Side-chain swaps in a nanobody designed against acylphosphatase

Target, acylphosphatase: MGIPDIRMLISVEFEVFGHVQGCYFTKYTRDLCTKAGIKGWVKNSKQGTIIGKIQGPKEEVNRMIDWLSKEGSPGCQIEKCILQNTTTLNRLDYKDFAIRF

Starting nanobody (VHH): EVQLVESGGGVVQPGRSLRLSCAASGFTLRSYNMHWVRQAPGKGLEWIGNIDRWGDADYNPSLKSLVTISRDDSTNTLYLQMNSLRAEDTAIYYCARAKRVLSRYGPHDEFDYWGKGTLVTVSS

This is the structural model for those sequences.
């Protein structure tokens, strides 16, 4: 391991609106976050949205936000993505990325 | 519970300066884009400016030389400094919290909480 990673860690809460349930959105989210080293959770809400919290290096989190807001899983139609409670972190609050029910 | 409480309003003479405060509770001020908005008697809302999470402020071009928005993260308090006050600056001043919304039409802010406002009267 070379020079220590000093990238800024951020935490963001999200909610994705549209035709986004029933198209494996949460599974794709978990798989992409796991590959990118992003921690947190995602779930289907009772209101028909996808909600979650993602934490990791700012660049990776921003890239995931692009996917959540623009692309999504195959077959979904994203109307909008709301972001809130964005903070910087000294350390991650989660050890993995999980689908919640 | 989220609350925003403005203070510092009152009667001031033209040409004077005034600093308004907005105390936030129930959330971390730095985690949101924060805005100041005012409403003069009998008029619509006028946007004054905002400050983002990184401390970068943006202002209504017509007010830019007269106002400064700042934030004290340690006290969770937002400020509006107003200089060279005029009679037309008489208004109720509000602070507001915004969520960031990403859609196909680009990013924008939506206000989700407002304060009660503080009245500033500029009068001799």
């Amino acid at each position: 391991m070379g020079i220590p990673d000093i990238r800024m860690l951020i935490s963001v809460e999200f909610e994705v609106f549209g035709h986004v349930q029933g198209c494996y959105f949460t599974k794709y989210t978990r798989d992409l976050c796991t590959k990118a080293g992003i921690k947190g959770w995602v779930k289907n809400s009772k209101q028909g949205t996808i909600i979650g919290k993602i934490q990791g290096p700012k660049e990776e989190v921003n890239r995931m936000i692009d996917w959540l807001s623009k692309e999504g899983s195959p077959g979904c139609q994203i109307e909008k993505c709301i972001l809130q409670n964005t903070t910087t972190l000294n350390r991650l609050d989660y050890k993995d990325f999980a689908i919640r029910f | 519970e989220v609350q925003l409480v403005e203070s510092g309003g009152g009667v001031v003479q033209p040409g004077r300066s005034l600093r308004l405060s907005c105390a936030a509770s129930g959330f971390t001020l730095r985690s949101y884009n924060m805005h100041w908005v005012r409403q003069a008697p009998g008029k619509g809302l006028e946007w004054i400016g905002n400050i983002d999470r990184w401390g970068d402020a943006d202002y209504n071009p017509s007010l830019k030389s007269l106002v400064t928005i700042s934030r004290d993260d340690s006290t969770n308090t937002l400020y509006l400094q107003m200089n060279s006050l005029r009679a037309e600056d008489t208004a109720i001043y509000y602070c507001a919290r915004a969520k960031r919304v990403l859609s196909r039409y680009g990013p924008h802010d939506e206000f989700d909480y407002w304060g009660k406002g503080t009245l500033v009267t500029v009068s001799s």

The site centred on the target strand from Glu79 to Gln84 and the following loop, Asn85 to Thr88, with Met8, Ile10 and the helix residues Lys58 and Ser69 nearby. In the starting model, nanobody CDR3 lay along the strand, Arg100 and Leu102 making backbone hydrogen bonds with target Leu83 and Cys81. CDR1 met target Gln84 to Thr86, and CDR2 reached Thr86, Met8 and Lys58. Numbering is sequential along each chain and follows no antibody scheme. All structures and effects on binding were computed, and are plausible estimates rather than measurements. Each design was made from, and compared with, the best so far, called the incumbent.

Design 1 carried p.Ser31Leu + p.Arg100Ile, and its predicted binding was weaker. Nanobody Ser31 had rested against target Asn85 and hydrogen-bonded to the Thr86 backbone. Leucine is bulkier and lacks a hydroxyl, so it may have suited this polar loop poorly. However, the variant could not be placed reliably, and the two swaps could not be separated.

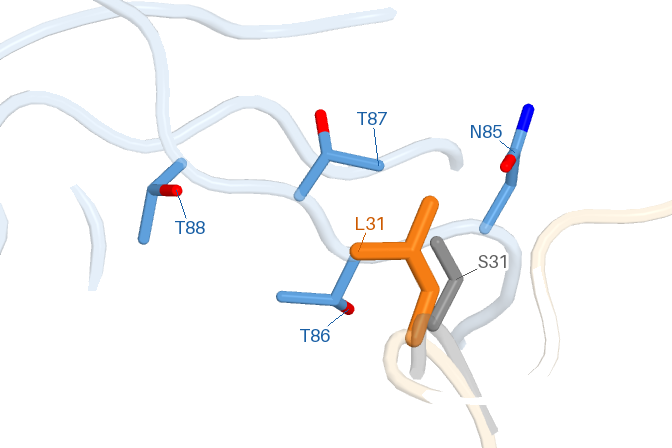
The p.Ser31Leu swap laid onto the earlier pose beside target Asn85 to Thr88, with the old side chain gray, the new one orange and target residues blue. Only one of the repeated predictions is pictured each time, with dashes for its possible hydrogen bonds; the text counts only contacts that most of the models share.

Design 2, p.Val101Pro + p.Leu102Phe, scored below the incumbent. Nanobody Val101 had touched target Lys80 and Ile82, and Leu102 had sat against target Ser69 and Leu83. No dependable pose emerged. Proline might have distorted the backbone pairing with the strand, or the phenyl ring might have been too large.

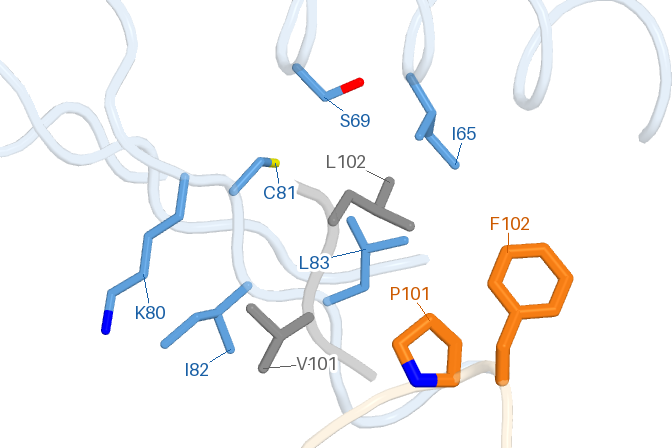
The p.Val101Pro + p.Leu102Phe swaps laid onto the earlier pose, near target Ile65, Ser69 and Lys80 to Leu83.

Design 3 introduced p.Ser31Ala + p.Arg53Ser, with a positive predicted effect, and became the incumbent. Nanobody Ala31 stayed against target Asn85 and bonded backbone to backbone with Thr86, so holding the loop required no hydroxyl. Ser53 only grazed target Thr86, where arginine had packed. The contacts did not explain the gain, although shedding a long, flexible, charged side chain may have helped.

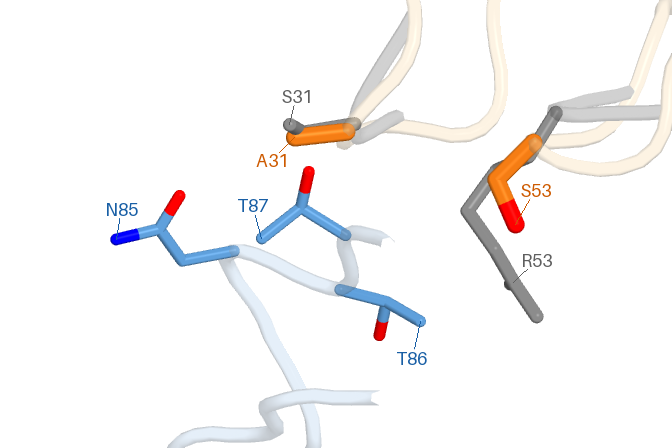
The p.Ser31Ala + p.Arg53Ser swaps beside target Asn85, Thr86 and Thr87.

Design 4 combined p.Arg100Leu + p.Leu102Val and scored far below the incumbent. Both original nanobody residues had leaned on target Leu83 while their backbones bonded to the strand. Altering them together may have unsettled that arrangement, but the modelled placement was too uncertain to show how.

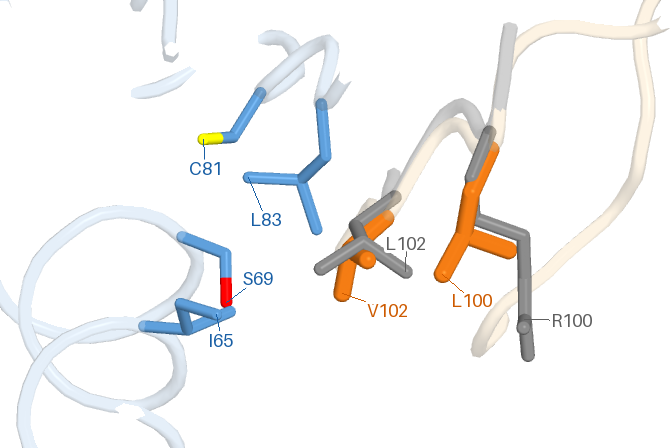
The p.Arg100Leu + p.Leu102Val swaps with target Ile65, Ser69, Cys81 and Leu83.

In design 5, p.Trp54Phe + p.Arg100Leu, predicted binding was weaker. Nanobody Trp54 had covered target Met8, Ile10, Lys58 and Thr88, and the smaller phenylalanine kept all but Lys58. Leu100 preserved both the backbone bond and the packing with target Leu83. The lost lysine contact was the visible difference, though either swap could have been responsible.

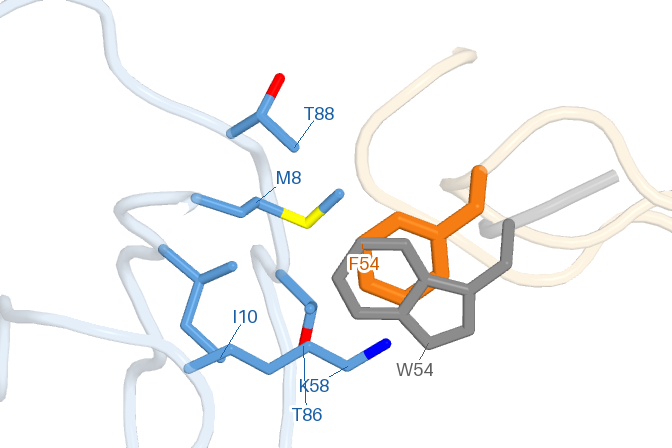
The p.Trp54Phe swap among target Met8, Ile10, Lys58, Thr86 and Thr88.

Design 6 carried p.Trp54Phe + p.Lys99Leu + p.Arg100Ile and scored above the incumbent, so all three swaps were kept. Nanobody Phe54 here touched target Met8 and Lys58. Leu99 gave up lysine's hydrogen bond to target Gln84 but still lay against Gln84 and Ile82, the latter a natural partner for a nonpolar side chain. Ile100 retained the contacts with target Leu83, and its beta-branched shape may have favored an extended backbone. Since design 5 also had Phe54, the advantage over that design lay in Leu99, Ile100 or both.

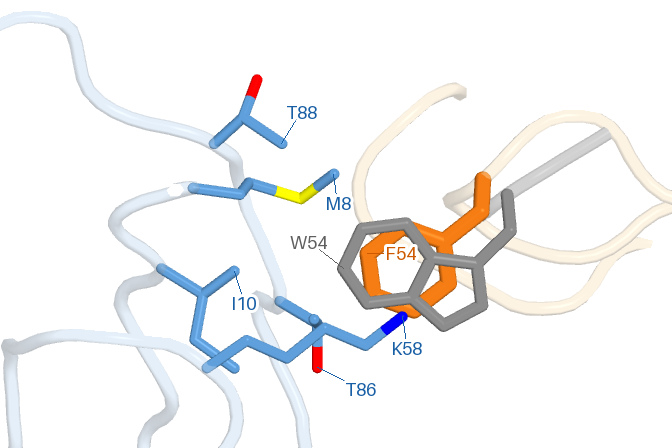
The p.Trp54Phe swap with target Met8, Ile10, Lys58, Thr86 and Thr88 around it.

Design 7, p.Ala31His + p.Ile100Tyr, had a strongly negative predicted effect. Nanobody Ala31 had fitted against target Asn85, and Ile100 against target Leu83. Both swaps put rings where the two backbones met, so crowding was plausible, although no trustworthy pose was available to confirm it.

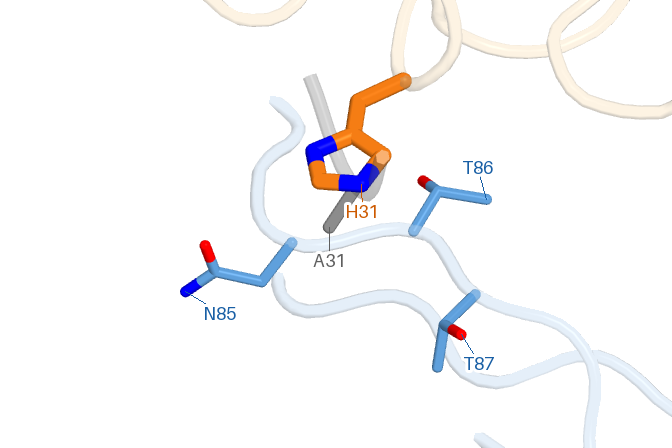
The p.Ala31His swap beside target Asn85, Thr86 and Thr87.

Design 8 introduced p.Tyr32Asn + p.Leu102Val, and predicted binding was much weaker. Nanobody Tyr32 had spread across target Gln84 and Asn85, whereas the short asparagine scarcely reached Asn85. Val102 kept leucine's contacts with target Ser69, Leu83 and Cys81, and Phe54 gained a contact with target Thr86. Loss of the tyrosine ring's packing was therefore the likelier cause.

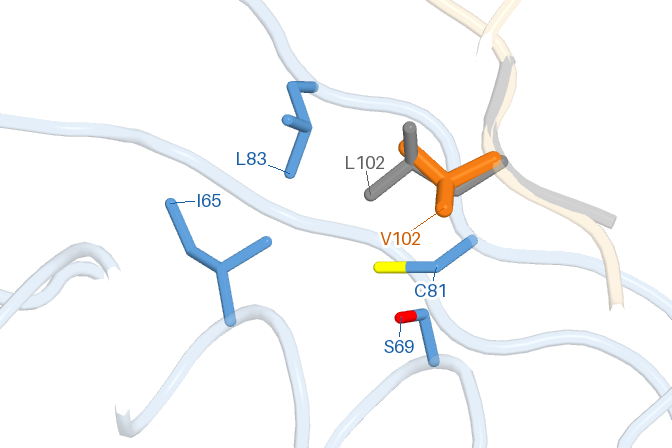
The p.Leu102Val swap with target Ile65, Ser69, Cys81 and Leu83.

Design 9 combined p.Ala31His + p.Tyr32Ser + p.Leu99Lys + p.Leu102Asn and scored far below the incumbent. Its position on the target was unresolved. The swaps removed the ring lying over target Gln84 and Asn85, and replaced the leucines beside target Ile82 and Leu83 with polar residues. Lost packing probably contributed, but no single swap could be blamed.

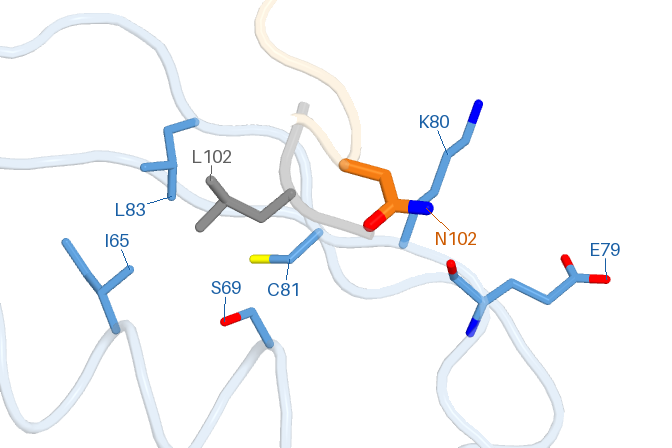
The p.Leu102Asn swap laid onto the earlier pose, near target Ile65, Ser69, Cys81 and Leu83.

For design 10, p.Ser53Thr + p.Phe54Tyr + p.Leu99Phe + p.Leu102Phe, the predicted effect was large and negative. Every swap enlarged a side chain, including the nanobody leucines that had fitted against target Ile82 and Leu83. The added bulk may have held CDR3 off the strand, an inference only, since the model found no convincing placement.

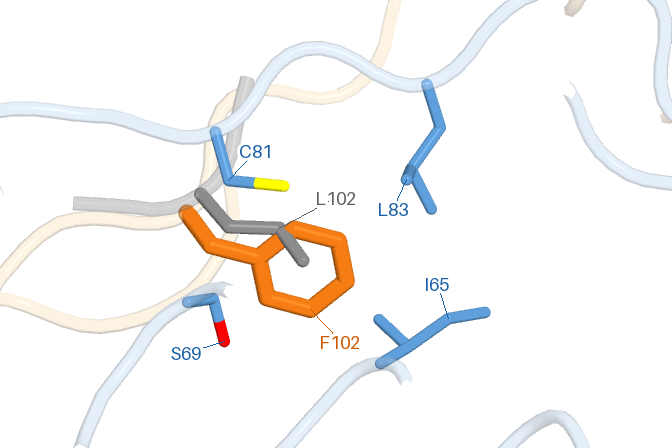
The p.Leu102Phe swap with target Ile65, Ser69, Cys81 and Leu83.

Design 11 carried p.Ala31Asn + p.Ser53Pro + p.Leu102Val + p.Ser103Thr; predicted binding was stronger, and it became the incumbent. Nanobody Asn31 kept the backbone bond to target Thr86, packed against Asn85 and Thr86, and added hydrogen bonds to Asn85 and Thr87. A short amide, able both to donate and to accept, seemed well matched to this polar loop. Pro53 settled against target Thr86, and Tyr32 gained a hydrogen bond to target Gln84. Val102 matched leucine's contacts, while Thr103, like serine, only brushed target Glu79 and Lys80. The new contacts pointed to positions 31 and 53, though neither swap was isolated. Valine's acceptance here also supported attributing the loss in design 8 to p.Tyr32Asn.

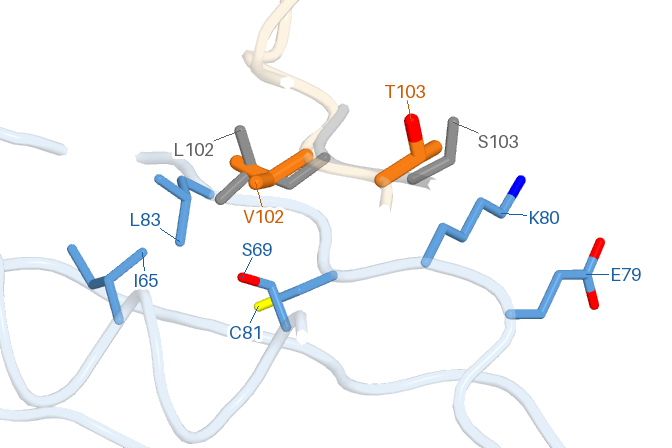
The p.Leu102Val + p.Ser103Thr swaps with target Ile65, Ser69, Glu79 to Cys81 and Leu83.

Design 12, p.Asn31Gly + p.Tyr32Phe + p.Ile100Leu, scored far below the incumbent. Nanobody Gly31 made backbone bonds with target Asn85 and Thr86 but lost the packing and the bond to Thr87. Phe32 still covered target Gln84 and Asn85 but, lacking a hydroxyl, no longer bonded to Gln84. Leu100 made the same contacts as isoleucine. A new hydrogen bond from nanobody Arg30 to target Thr88 evidently did not compensate.

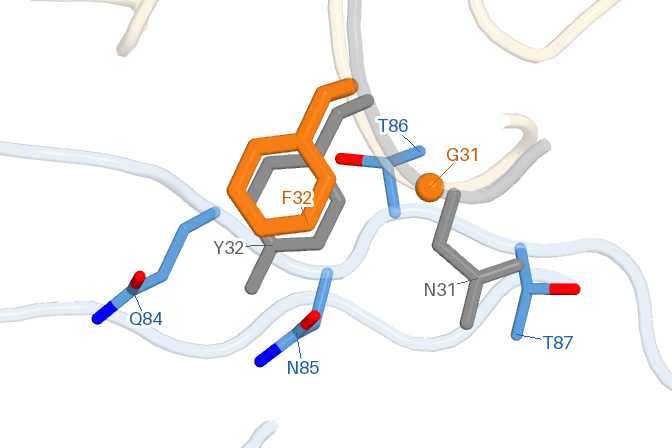
The p.Asn31Gly + p.Tyr32Phe swaps beside target Gln84 to Thr87.

Design 13 introduced p.Tyr32His + p.Ile100Met + p.Val102Ile + p.Thr103Asn, with a negative predicted effect. Nanobody His32 touched target Asn85 but no longer Gln84, and the neighboring Asn31 lost its hydrogen bond to Asn85. Ile102 kept its contacts with target Ser69 and Cys81 but left Leu83, which Met100 still held. Asn103 packed against target Lys80, apparently too small a gain to offset these losses.

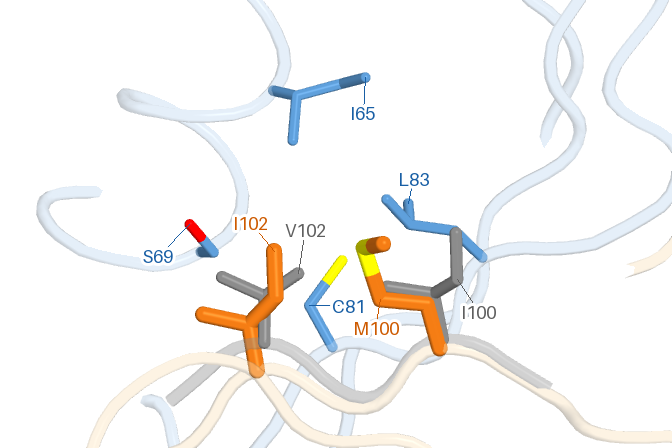
The p.Ile100Met + p.Val102Ile swaps with target Ile65, Ser69, Cys81 and Leu83.

In design 14, p.Asn31Leu + p.Val101Leu, predicted binding was much weaker. Leucine resembles asparagine in shape, but its side chain could not offer hydrogen bonds to target Asn85 and Thr87. The second swap lengthened the nanobody residue resting on target Lys80. Without a reliable pose, their shares in the loss remained unknown.

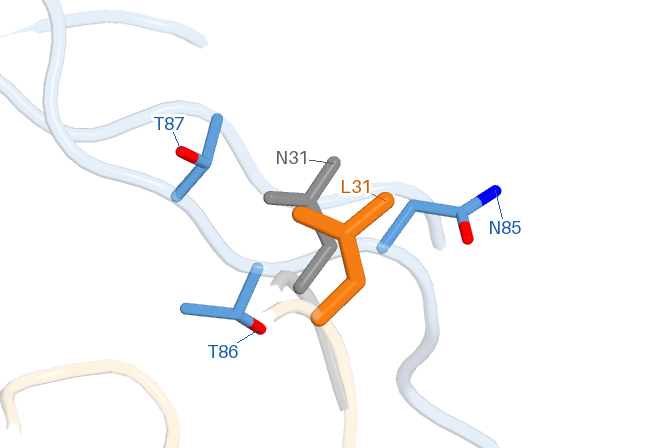
The p.Asn31Leu swap beside target Asn85, Thr86 and Thr87.

Design 15 combined p.Tyr32His + p.Val101Ile + p.Val102Asp and scored far below the incumbent. No clear binding mode was obtained. Nanobody Val102 had been tucked against target Ser69 and Leu83, where burying a charged aspartate would probably be costly. Replacing Tyr32 also removed the partner of target Gln84.

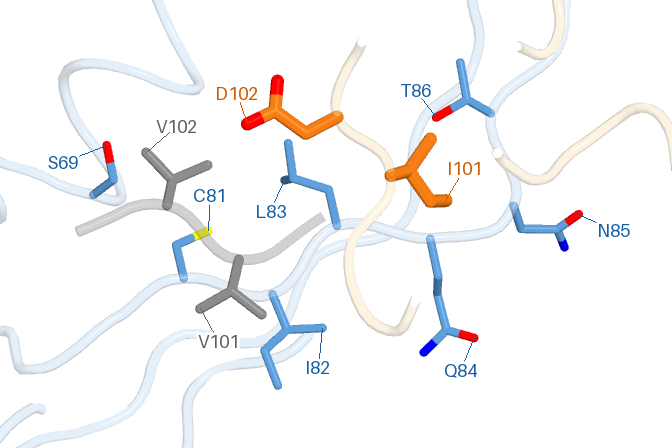
The p.Val101Ile + p.Val102Asp swaps laid onto the earlier pose, near target Ser69 and Cys81 to Thr86.

Design 16, p.Asn31Gln + p.Val101Leu, had a strongly negative predicted effect. The pose was again uncertain. Glutamine kept the amide, but its extra methylene may have carried that group past target Asn85 and Thr87. Because design 14 shared p.Val101Leu, that swap could equally have driven both losses.

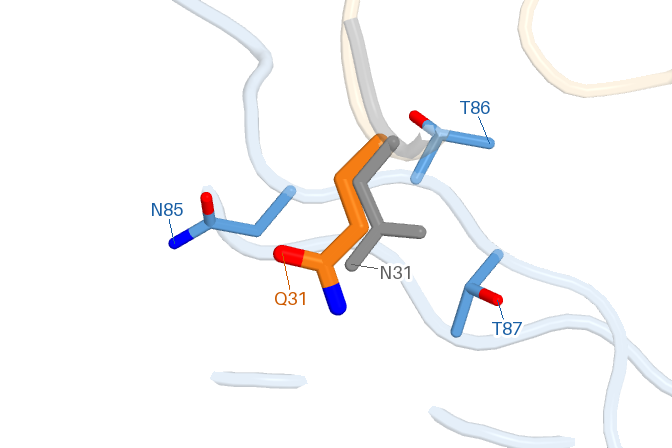
The p.Asn31Gln swap beside target Asn85, Thr86 and Thr87.

Design 17 carried p.Leu29Val + p.Asn31Ala + p.Tyr32Phe + p.Ile100Leu, and predicted binding was much weaker. Nanobody position 29 made no consistent target contact before or after. Ala31 kept the backbone bond to target Thr86 but lost the hydrogen bonds to Asn85 and Thr87, and Phe32 lost the one to target Gln84. Leu100 still held target Leu83, though Val102 no longer touched it. As in design 12, the depleted polar network of CDR1 was a likely cause, but both designs also contained Leu100.

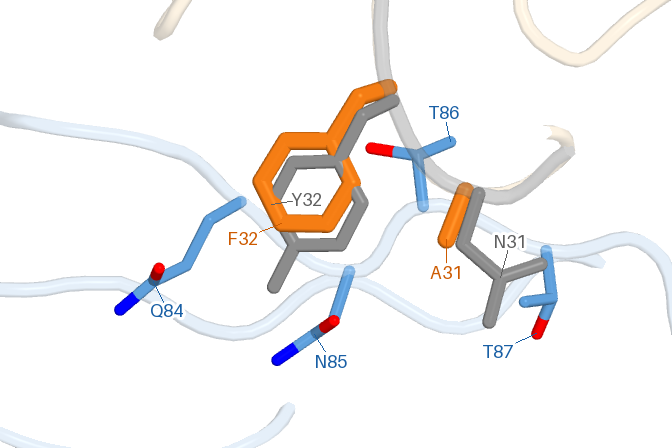
The p.Asn31Ala + p.Tyr32Phe swaps beside target Gln84 to Thr87.

The best overall was design 11: EVQLVESGGGVVQPGRSLRLSCAASGFTLRNYNMHWVRQAPGKGLEWIGNIDPFGDADYNPSLKSLVTISRDDSTNTLYLQMNSLRAEDTAIYYCARALIVVTRYGPHDEFDYWGKGTLVTVSS

It differed from the start by p.Ser31Asn + p.Arg53Pro + p.Trp54Phe + p.Lys99Leu + p.Arg100Ile + p.Leu102Val + p.Ser103Thr. Its predicted binding was far stronger than that of the starting nanobody, and its interface was modelled with confidence.

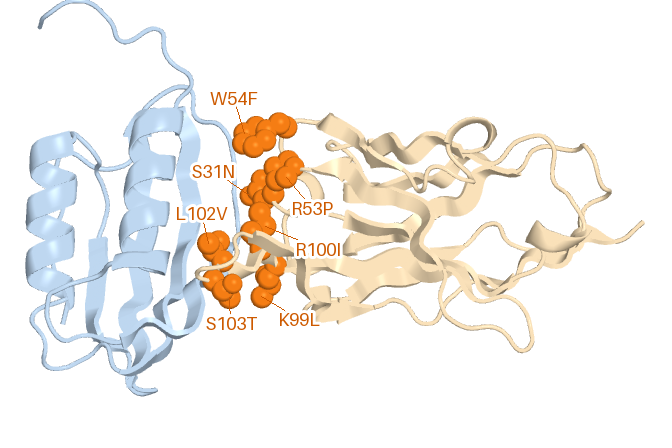
The whole final complex, with the target pale blue, the nanobody pale orange and the side chains that differ from the start as orange spheres.

Taken together, the predictions favored a binder that met the target strand with modest nonpolar side chains and the adjoining loop with hydrogen bonds, although every swap was judged in combination with others. In CDR3, they favored Leu99 on target Ile82, Val101 on target Lys80, and Ile100 and Val102 around target Leu83, their backbones bonded to Leu83 and Cys81. In CDR1, they favored the short amide of Asn31 for target Asn85 to Thr87, and both the ring and the hydroxyl of Tyr32 for target Gln84. In CDR2, they favored a compact Pro53 on target Thr86 and an aromatic residue at position 54 over target Met8, Ile10 and Lys58. They disfavored designs that replaced nanobody Tyr32 or Val101, put leucine, histidine, glutamine or glycine at position 31, put leucine, methionine or tyrosine at position 100, or put an aromatic, polar or charged side chain at position 102.